Engineer: The target is a DRBM domain-containing protein from Agaricomycetidae: MAVLQRKNRSDALSWNESTGGPGHAPIWTCKCKIEGEVKGVGTAAHKQDARNIAAEEALKALIDSGWS

The starting binder is a nanobody: QVQLVETGGGLVQTGGSLRLSCKASGRTSGIYIMGWFRQAPGKERDFVAKIAVRRGSTTYADSVKGRFTISRDNASNMVYLLMNNLKPEDTAVYYCAAVVVIEESPTKGRITDYWGQGTQVTVSS

Here is the predicted structure of the unmutated complex.
Amino acid sequence: MAVLQRKNRSDALSWNESTGGPGHAPIWTCKCKIEGEVKGVGTAAHKQDARNIAAEEALKALIDSGWS
Amino acid sequence: QVQLVETGGGLVQTGGSLRLSCKASGRTSGIYIMGWFRQAPGKERDFVAKIAVRRGSTTYADSVKGRFTISRDNASNMVYLLMNNLKPEDTAVYYCAAVVVIEESPTKGRITDYWGQGTQVTVSS
Repeated sequence: MAVLQRKNRSDALSWNESTGGPGHAPIWTCKCKIEGEVKGVGTAAHKQDARNIAAEEALKALIDSGWS
Repeated sequence: QVQLVETGGGLVQTGGSLRLSCKASGRTSGIYIMGWFRQAPGKERDFVAKIAVRRGSTTYADSVKGRFTISRDNASNMVYLLMNNLKPEDTAVYYCAAVVVIEESPTKGRITDYWGQGTQVTVSS
């Protein structure tokens, strides 16, 4: 399968999450790093939504420079 | 693990249209970007189009802009490539691909790519 050989991507990704706003109505901010550099930021009422926004922004930035 | 299966390829005359489909299955919640590549015999694999699956933004190779449209069905894990005004130079095996984050811990993951087996598109003159 040389033509279909899977590209072996192993870039490291991490999330840093924090809360802000009033204590009883927190707003989540997640920063998503690729290879240690912040590449996306998401904010949302729910942690998982903020994580997903941050990750999609970070991956879009990575992939916009070249999907290869 | 994610599996991608392409369908919709075939033989079509110059000026014709085809719609390719890619169904993603398995652990699909980690998919953030899907796209299409193509490879003609003896050539390197070329980017065709991509879509950010949550926000829907799209990017196209210059050679297909205005002729091809990538779209996603939010409910079904399906991605489509509508190919209009086909030309002989569009002849290739078309591959679906996905950019996936595999979580290793609550705060860490790895970015990986998954690829389908491809579907043949042949455009006759």

How does it sit?

Analyst: All structures and binding changes here are computed, not measured. Numbering runs sequentially along each chain. CDR1 and CDR2 lie against the target helix bearing Asn52, Glu56 and Leu59. CDR3 pairs backbone to backbone with target Asp11, Leu13 and Trp15, while framework Phe37 helps cover target Trp67.

Engineer: The first step pairs p.Arg54Val in CDR2 with p.Thr107Ser in CDR3. Arg54 touches target Asn52 and Glu56; Thr107 bonds to the target's Trp15 backbone. What are they likely to do to binding?

Analyst: Likely enhance it, making this the incumbent, the design to beat. Both positions keep their contacts, Val54 adds target Ile53, and binder Val53 gains a backbone hydrogen bond to Glu56. Compact valine may fit the helix better, though neither mutation is isolated.

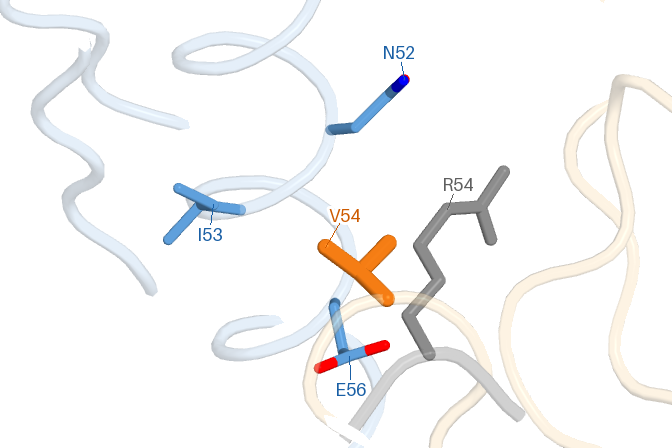
Position 54 in p.Arg54Val, old side chain gray and new orange, with target Asn52, Ile53 and Glu56 in blue. In every panel, a dashed line is a polar contact in that particular model; some don't hold up in repeat predictions, and the text doesn't count them.

Engineer: In CDR1, Ile33 contacts target Leu59, Lys60, Ile63 and Trp67, and Gly35 grazes Trp67. Do p.Ile33Thr and p.Gly35Gln together weaken or strengthen the association?

Analyst: They're predicted to weaken it. Thr33 retains only Ile63. Gln35 hydrogen-bonds to target Ser68, but binder Phe37 and Ala97 lose Trp67, suggesting a disturbed hydrophobic patch.

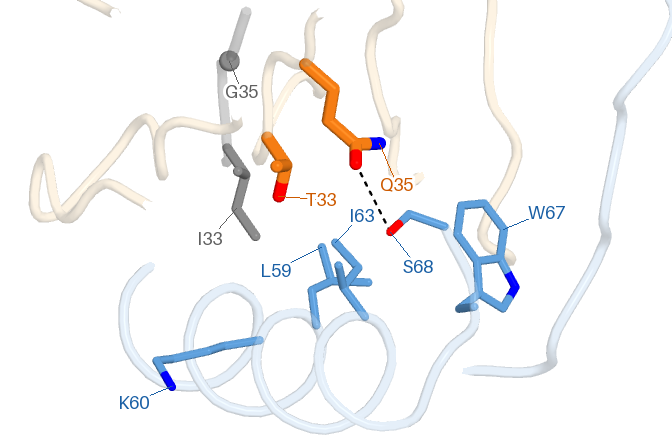
Mutations p.Ile33Thr and p.Gly35Gln with target Leu59, Lys60, Ile63, Trp67 and Ser68.

Engineer: Tyr32 in CDR1 hydrogen-bonds to target Asn52 and lies against Ala55, Glu56 and Leu59. Would p.Tyr32Met hurt how the binder sticks?

Analyst: Yes, it's predicted to hurt. Methionine keeps those neighbours but loses the hydrogen bond, which probably helps anchor the loop.

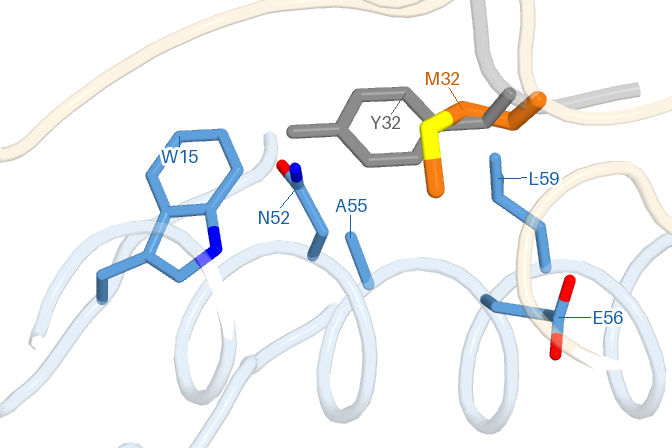
Mutation p.Tyr32Met with target Asn52, Ala55, Glu56 and Leu59.

Engineer: Val99 in CDR3 nestles among target Leu59, Ile63 and Trp67. What's p.Val99Arg likely to do?

Analyst: Likely diminish binding greatly. No reliable bound arrangement emerges, so new contacts are unknown. Presumably this greasy pocket cannot accommodate a long, charged side chain.

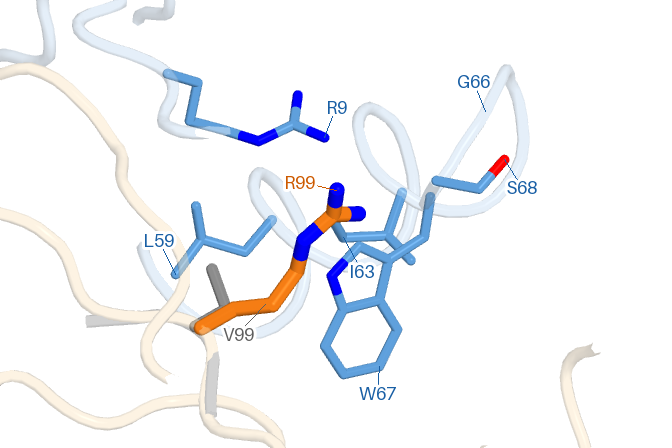
The p.Val99Arg variant laid onto the earlier pose, with target Leu59, Ile63 and Trp67.

Engineer: Val101 in CDR3 touches target Leu13 and Trp15. Does p.Val101Ile weaken or strengthen the association?

Analyst: Neither, by prediction, so valine stays. Isoleucine also reaches target Leu59, while binder Ile111 loses some contact with Asp11. The extra carbon seems merely tolerated.

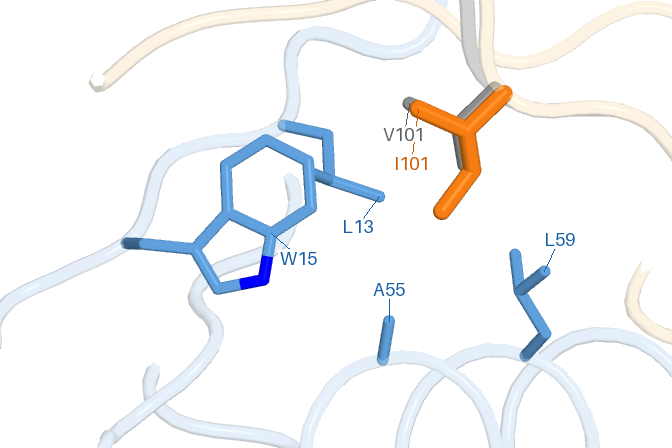
Mutation p.Val101Ile with target Leu13, Trp15 and Leu59.

Engineer: Would p.Ile33Thr alone hurt, with Ile33 starting against target Leu59, Lys60, Ile63 and Trp67?

Analyst: Yes, binding is expected to suffer even without the Gly35 mutation. Threonine keeps Ile63 and Trp67 but loses the others. Being smaller and more polar, it probably fits this patch less well.

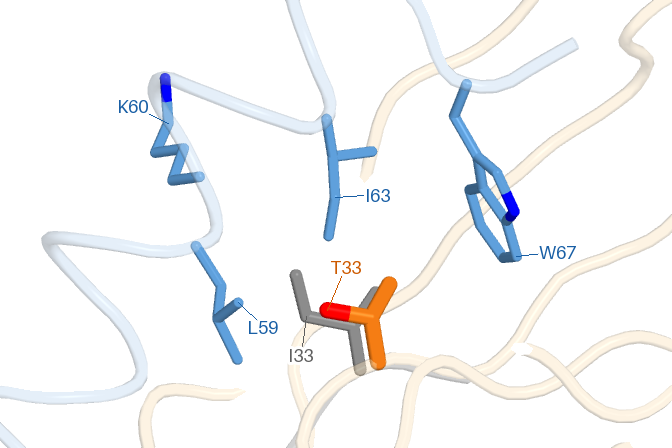
Mutation p.Ile33Thr with target Leu59, Lys60, Ile63 and Trp67.

Engineer: Val53 in CDR2 bonds through its backbone to target Glu56. What's p.Val53Tyr likely to do?

Analyst: Likely nothing, and the incumbent stands. Tyrosine keeps that bond and adds no contact, so the side chain seems to matter little.

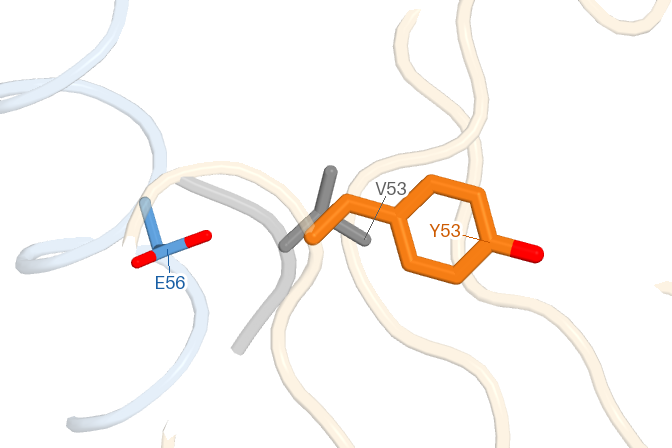
Mutation p.Val53Tyr with target Glu56.

Engineer: Tyr32 bonds to target Asn52 along the helix, and Val99 meets target Leu59, Ile63 and Trp67. Do p.Tyr32Ser and p.Val99Ile weaken or strengthen the association?

Analyst: They weaken it in the prediction. Ile99 keeps valine's partners, but Ser32 loses the hydrogen bond and scarcely reaches the helix. That makes serine the likelier cause, though the pairing leaves doubt.

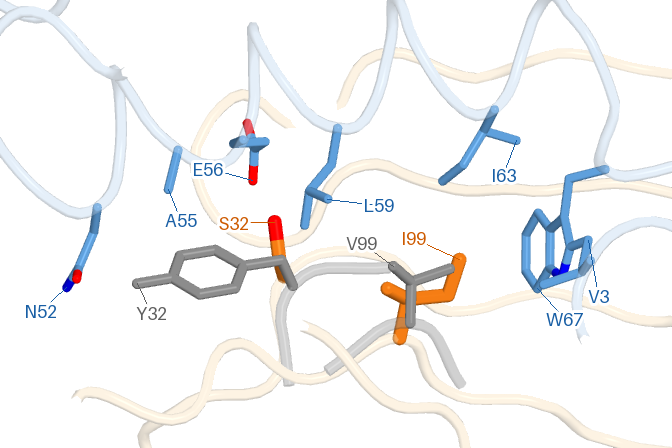
Mutations p.Tyr32Ser and p.Val99Ile with target Asn52, Leu59, Ile63 and Trp67.

Engineer: In CDR3, Ile111 sits among target Arg9, Asp11, Leu13, Ile34, Leu59 and Leu62, and Asp113 forms a salt bridge with Arg9. Would p.Ile111Leu with p.Asp113Ile hurt?

Analyst: Yes, it's predicted to hurt badly. Leu111 keeps only a backbone bond to Asp11, and Ile113 trades the salt bridge for target Leu4 and Trp67. Lost shape fit, lost charge pairing or both could be responsible.

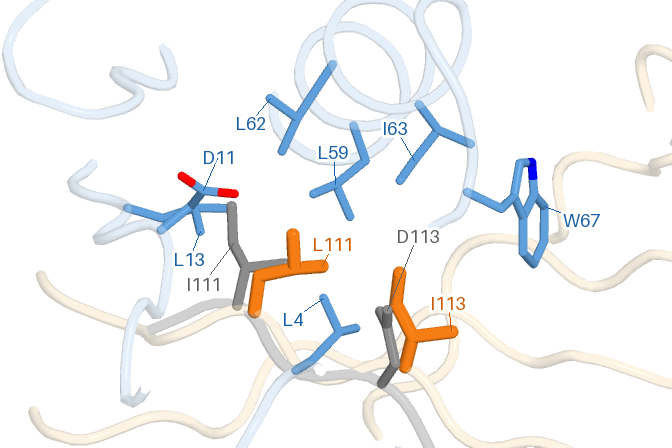
Mutations p.Ile111Leu and p.Asp113Ile with target Leu4, Asp11, Leu13, Leu59 and Trp67.

Engineer: Ala52 in CDR2 touches target Glu56. What's p.Ala52Phe likely to do?

Analyst: Likely enhance binding, so it joins the incumbent. Phe52 spans target Glu56 and Lys60, probably covering the nonpolar stems of those charged side chains. That apparently outweighs binder Ile33 losing Leu59 and Lys60.

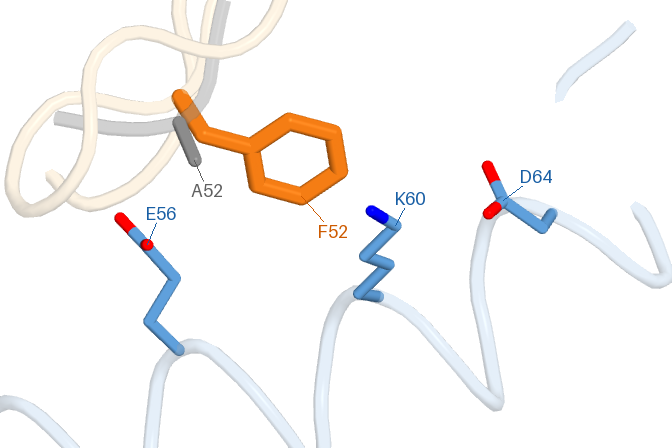
Mutation p.Ala52Phe with target Glu56, Lys60 and Asp64.

Engineer: Gly35 skims target Trp67, while Glu103 in CDR3 touches target Trp15 and forms a salt bridge with Arg51. Do p.Gly35Arg and p.Glu103Trp weaken or strengthen the association?

Analyst: The modelled association weakens. Arg35 only brushes target Ile63 and Ser68. Trp103 contacts both of glutamate's partners but cannot pair charges, a plausible cost, although Arg35 may contribute.

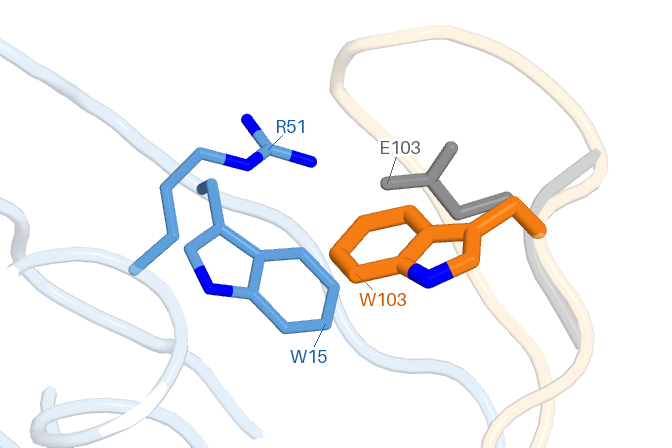
Mutation p.Glu103Trp with target Trp15 and Arg51.

Engineer: In CDR3, Pro106 makes a backbone bond to target Arg51, and Arg110 touches target Asp11. Would p.Pro106Gln with p.Arg110Lys hurt?

Analyst: No, it should help, actually, and both carry forward. Their own contacts are unchanged and don't explain the gain. Elsewhere, binder Arg45 reaches target Leu4, Lys50 bonds to the Asp64 backbone, and Ala97 regains Trp67, perhaps through a small shift in pose.

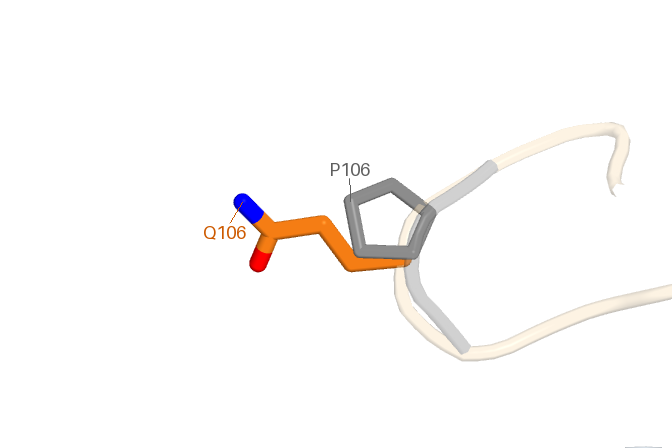
Mutation p.Pro106Gln, with no target residue close enough to draw.

Engineer: Val54 contacts target Asn52, Ile53 and Glu56, and Lys110 contacts target Asp11. What are the reversions p.Val54Arg and p.Lys110Arg likely to do?

Analyst: Likely diminish binding. Arg54 keeps only Asn52, binder Val53 loses its Glu56 bond, and Arg110 shifts to target Ser10. This fits valine seating CDR2 better, but again two positions change together.

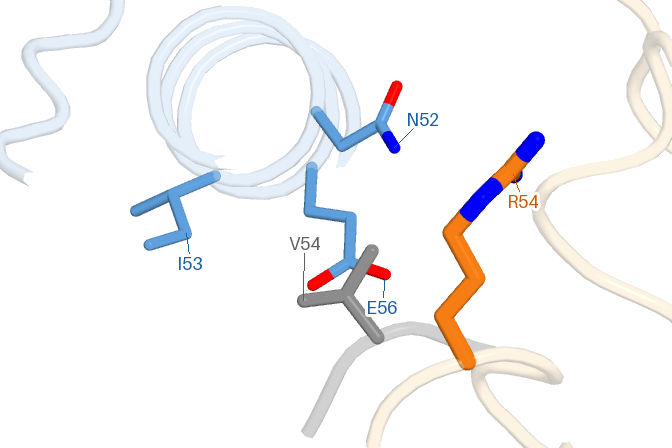
Mutation p.Val54Arg with target Asn52, Ile53 and Glu56.

Engineer: Phe52 covers target Glu56 and Lys60, and Gly109 in CDR3 pairs with the target's Leu13 backbone. Do p.Phe52Tyr and p.Gly109Lys weaken or strengthen the association?

Analyst: They're predicted to weaken it sharply. Tyr52 keeps the same partners. Lys109 retains its backbone bond but presses against target Trp15, near positive Arg51, and binder Glu103 loses both residues. Crowding and repulsion are plausible, though tyrosine isn't cleared.

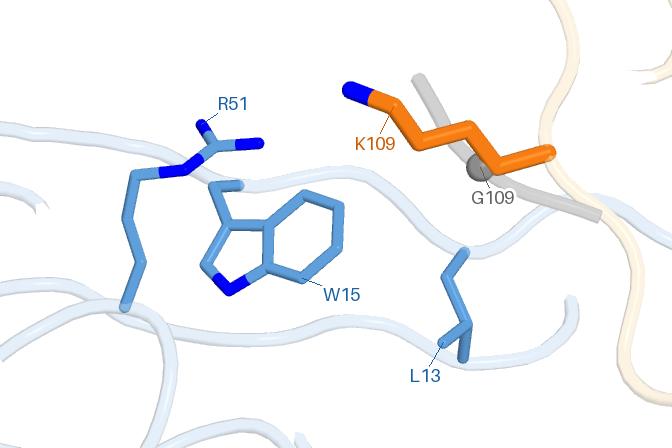
Mutation p.Gly109Lys with target Leu13, Trp15 and Arg51.

Engineer: Lys50 in CDR2 touches target Trp67 and bonds to the backbone at Ile63 and Asp64; Phe52 spans target Glu56 and Lys60. Would p.Lys50Glu with p.Phe52Ile hurt?

Analyst: Yes, it's expected to. Glu50 swaps its contacts for a salt bridge with Lys60, and Ile52 keeps only Glu56. The new charge pair seemingly cannot repay the lost bonds and ring coverage.

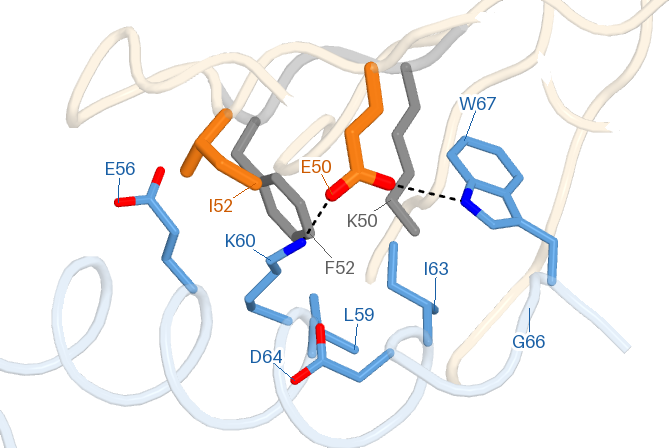
Mutations p.Lys50Glu and p.Phe52Ile with target Glu56, Lys60, Ile63, Asp64 and Trp67.

Engineer: Tyr32 bonds to target Asn52, and Ile33 now touches just target Trp67. What are p.Tyr32Trp and p.Ile33Leu likely to do?

Analyst: Likely diminish binding severely. Trp32 still lies along the helix but, like methionine and serine, lacks the Asn52 bond. Leu33 adds target Ile63, yet binder Lys50 and Val53 lose their bonds to Asp64 and Glu56. Either mutation might be unseating CDR2.

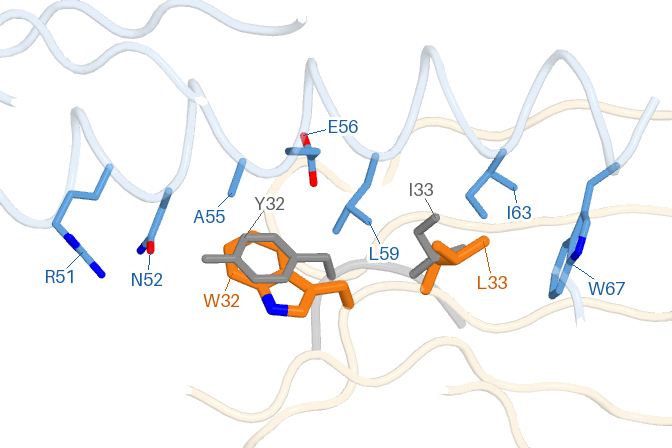
Mutations p.Tyr32Trp and p.Ile33Leu with target Asn52, Glu56, Ile63 and Trp67.

Engineer: Which design is best overall?

Analyst: The incumbent carrying p.Ala52Phe, p.Arg54Val, p.Pro106Gln, p.Thr107Ser and p.Arg110Lys. It has a confidently modelled interface and is predicted to bind far better than the start: QVQLVETGGGLVQTGGSLRLSCKASGRTSGIYIMGWFRQAPGKERDFVAKIFVVRGSTTYADSVKGRFTISRDNASNMVYLLMNNLKPEDTAVYYCAAVVVIEESQSKGKITDYWGQGTQVTVSS

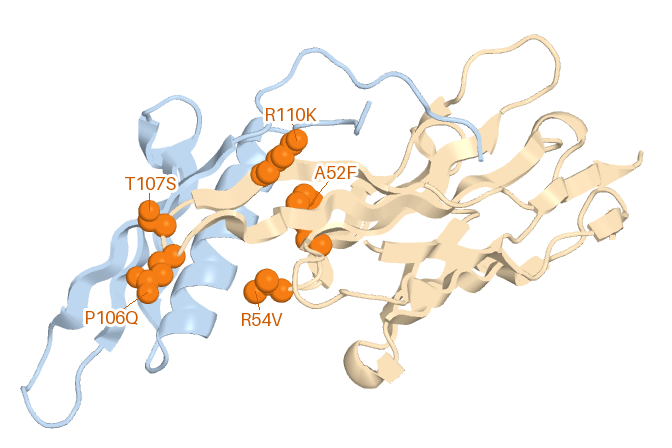
The final complex, target pale blue and binder pale orange, with side chains that differ from the start as orange spheres.

Engineer: What does this target want from a binder?

Analyst: The predictions favor compact hydrophobic side chains at binder positions 33 and 99, facing the target's Leu59, Ile63 and Trp67 patch. Along the helix, they favor Tyr32 for its bond to Asn52, phenylalanine at 52 over Glu56 and Lys60, and probably valine at 54.

In CDR3, they favor backbone pairing with the target strand, and valine or isoleucine at 101. Paired mutations suggest, less firmly, keeping Lys50, Gly109 and Ile111, along with Glu103 and Asp113 opposite target Arg51 and Arg9.

They argue against burying charge at 99, making 33 polar, crowding positive charge near target Arg51, and trading hydrogen bonds or salt bridges for bulk.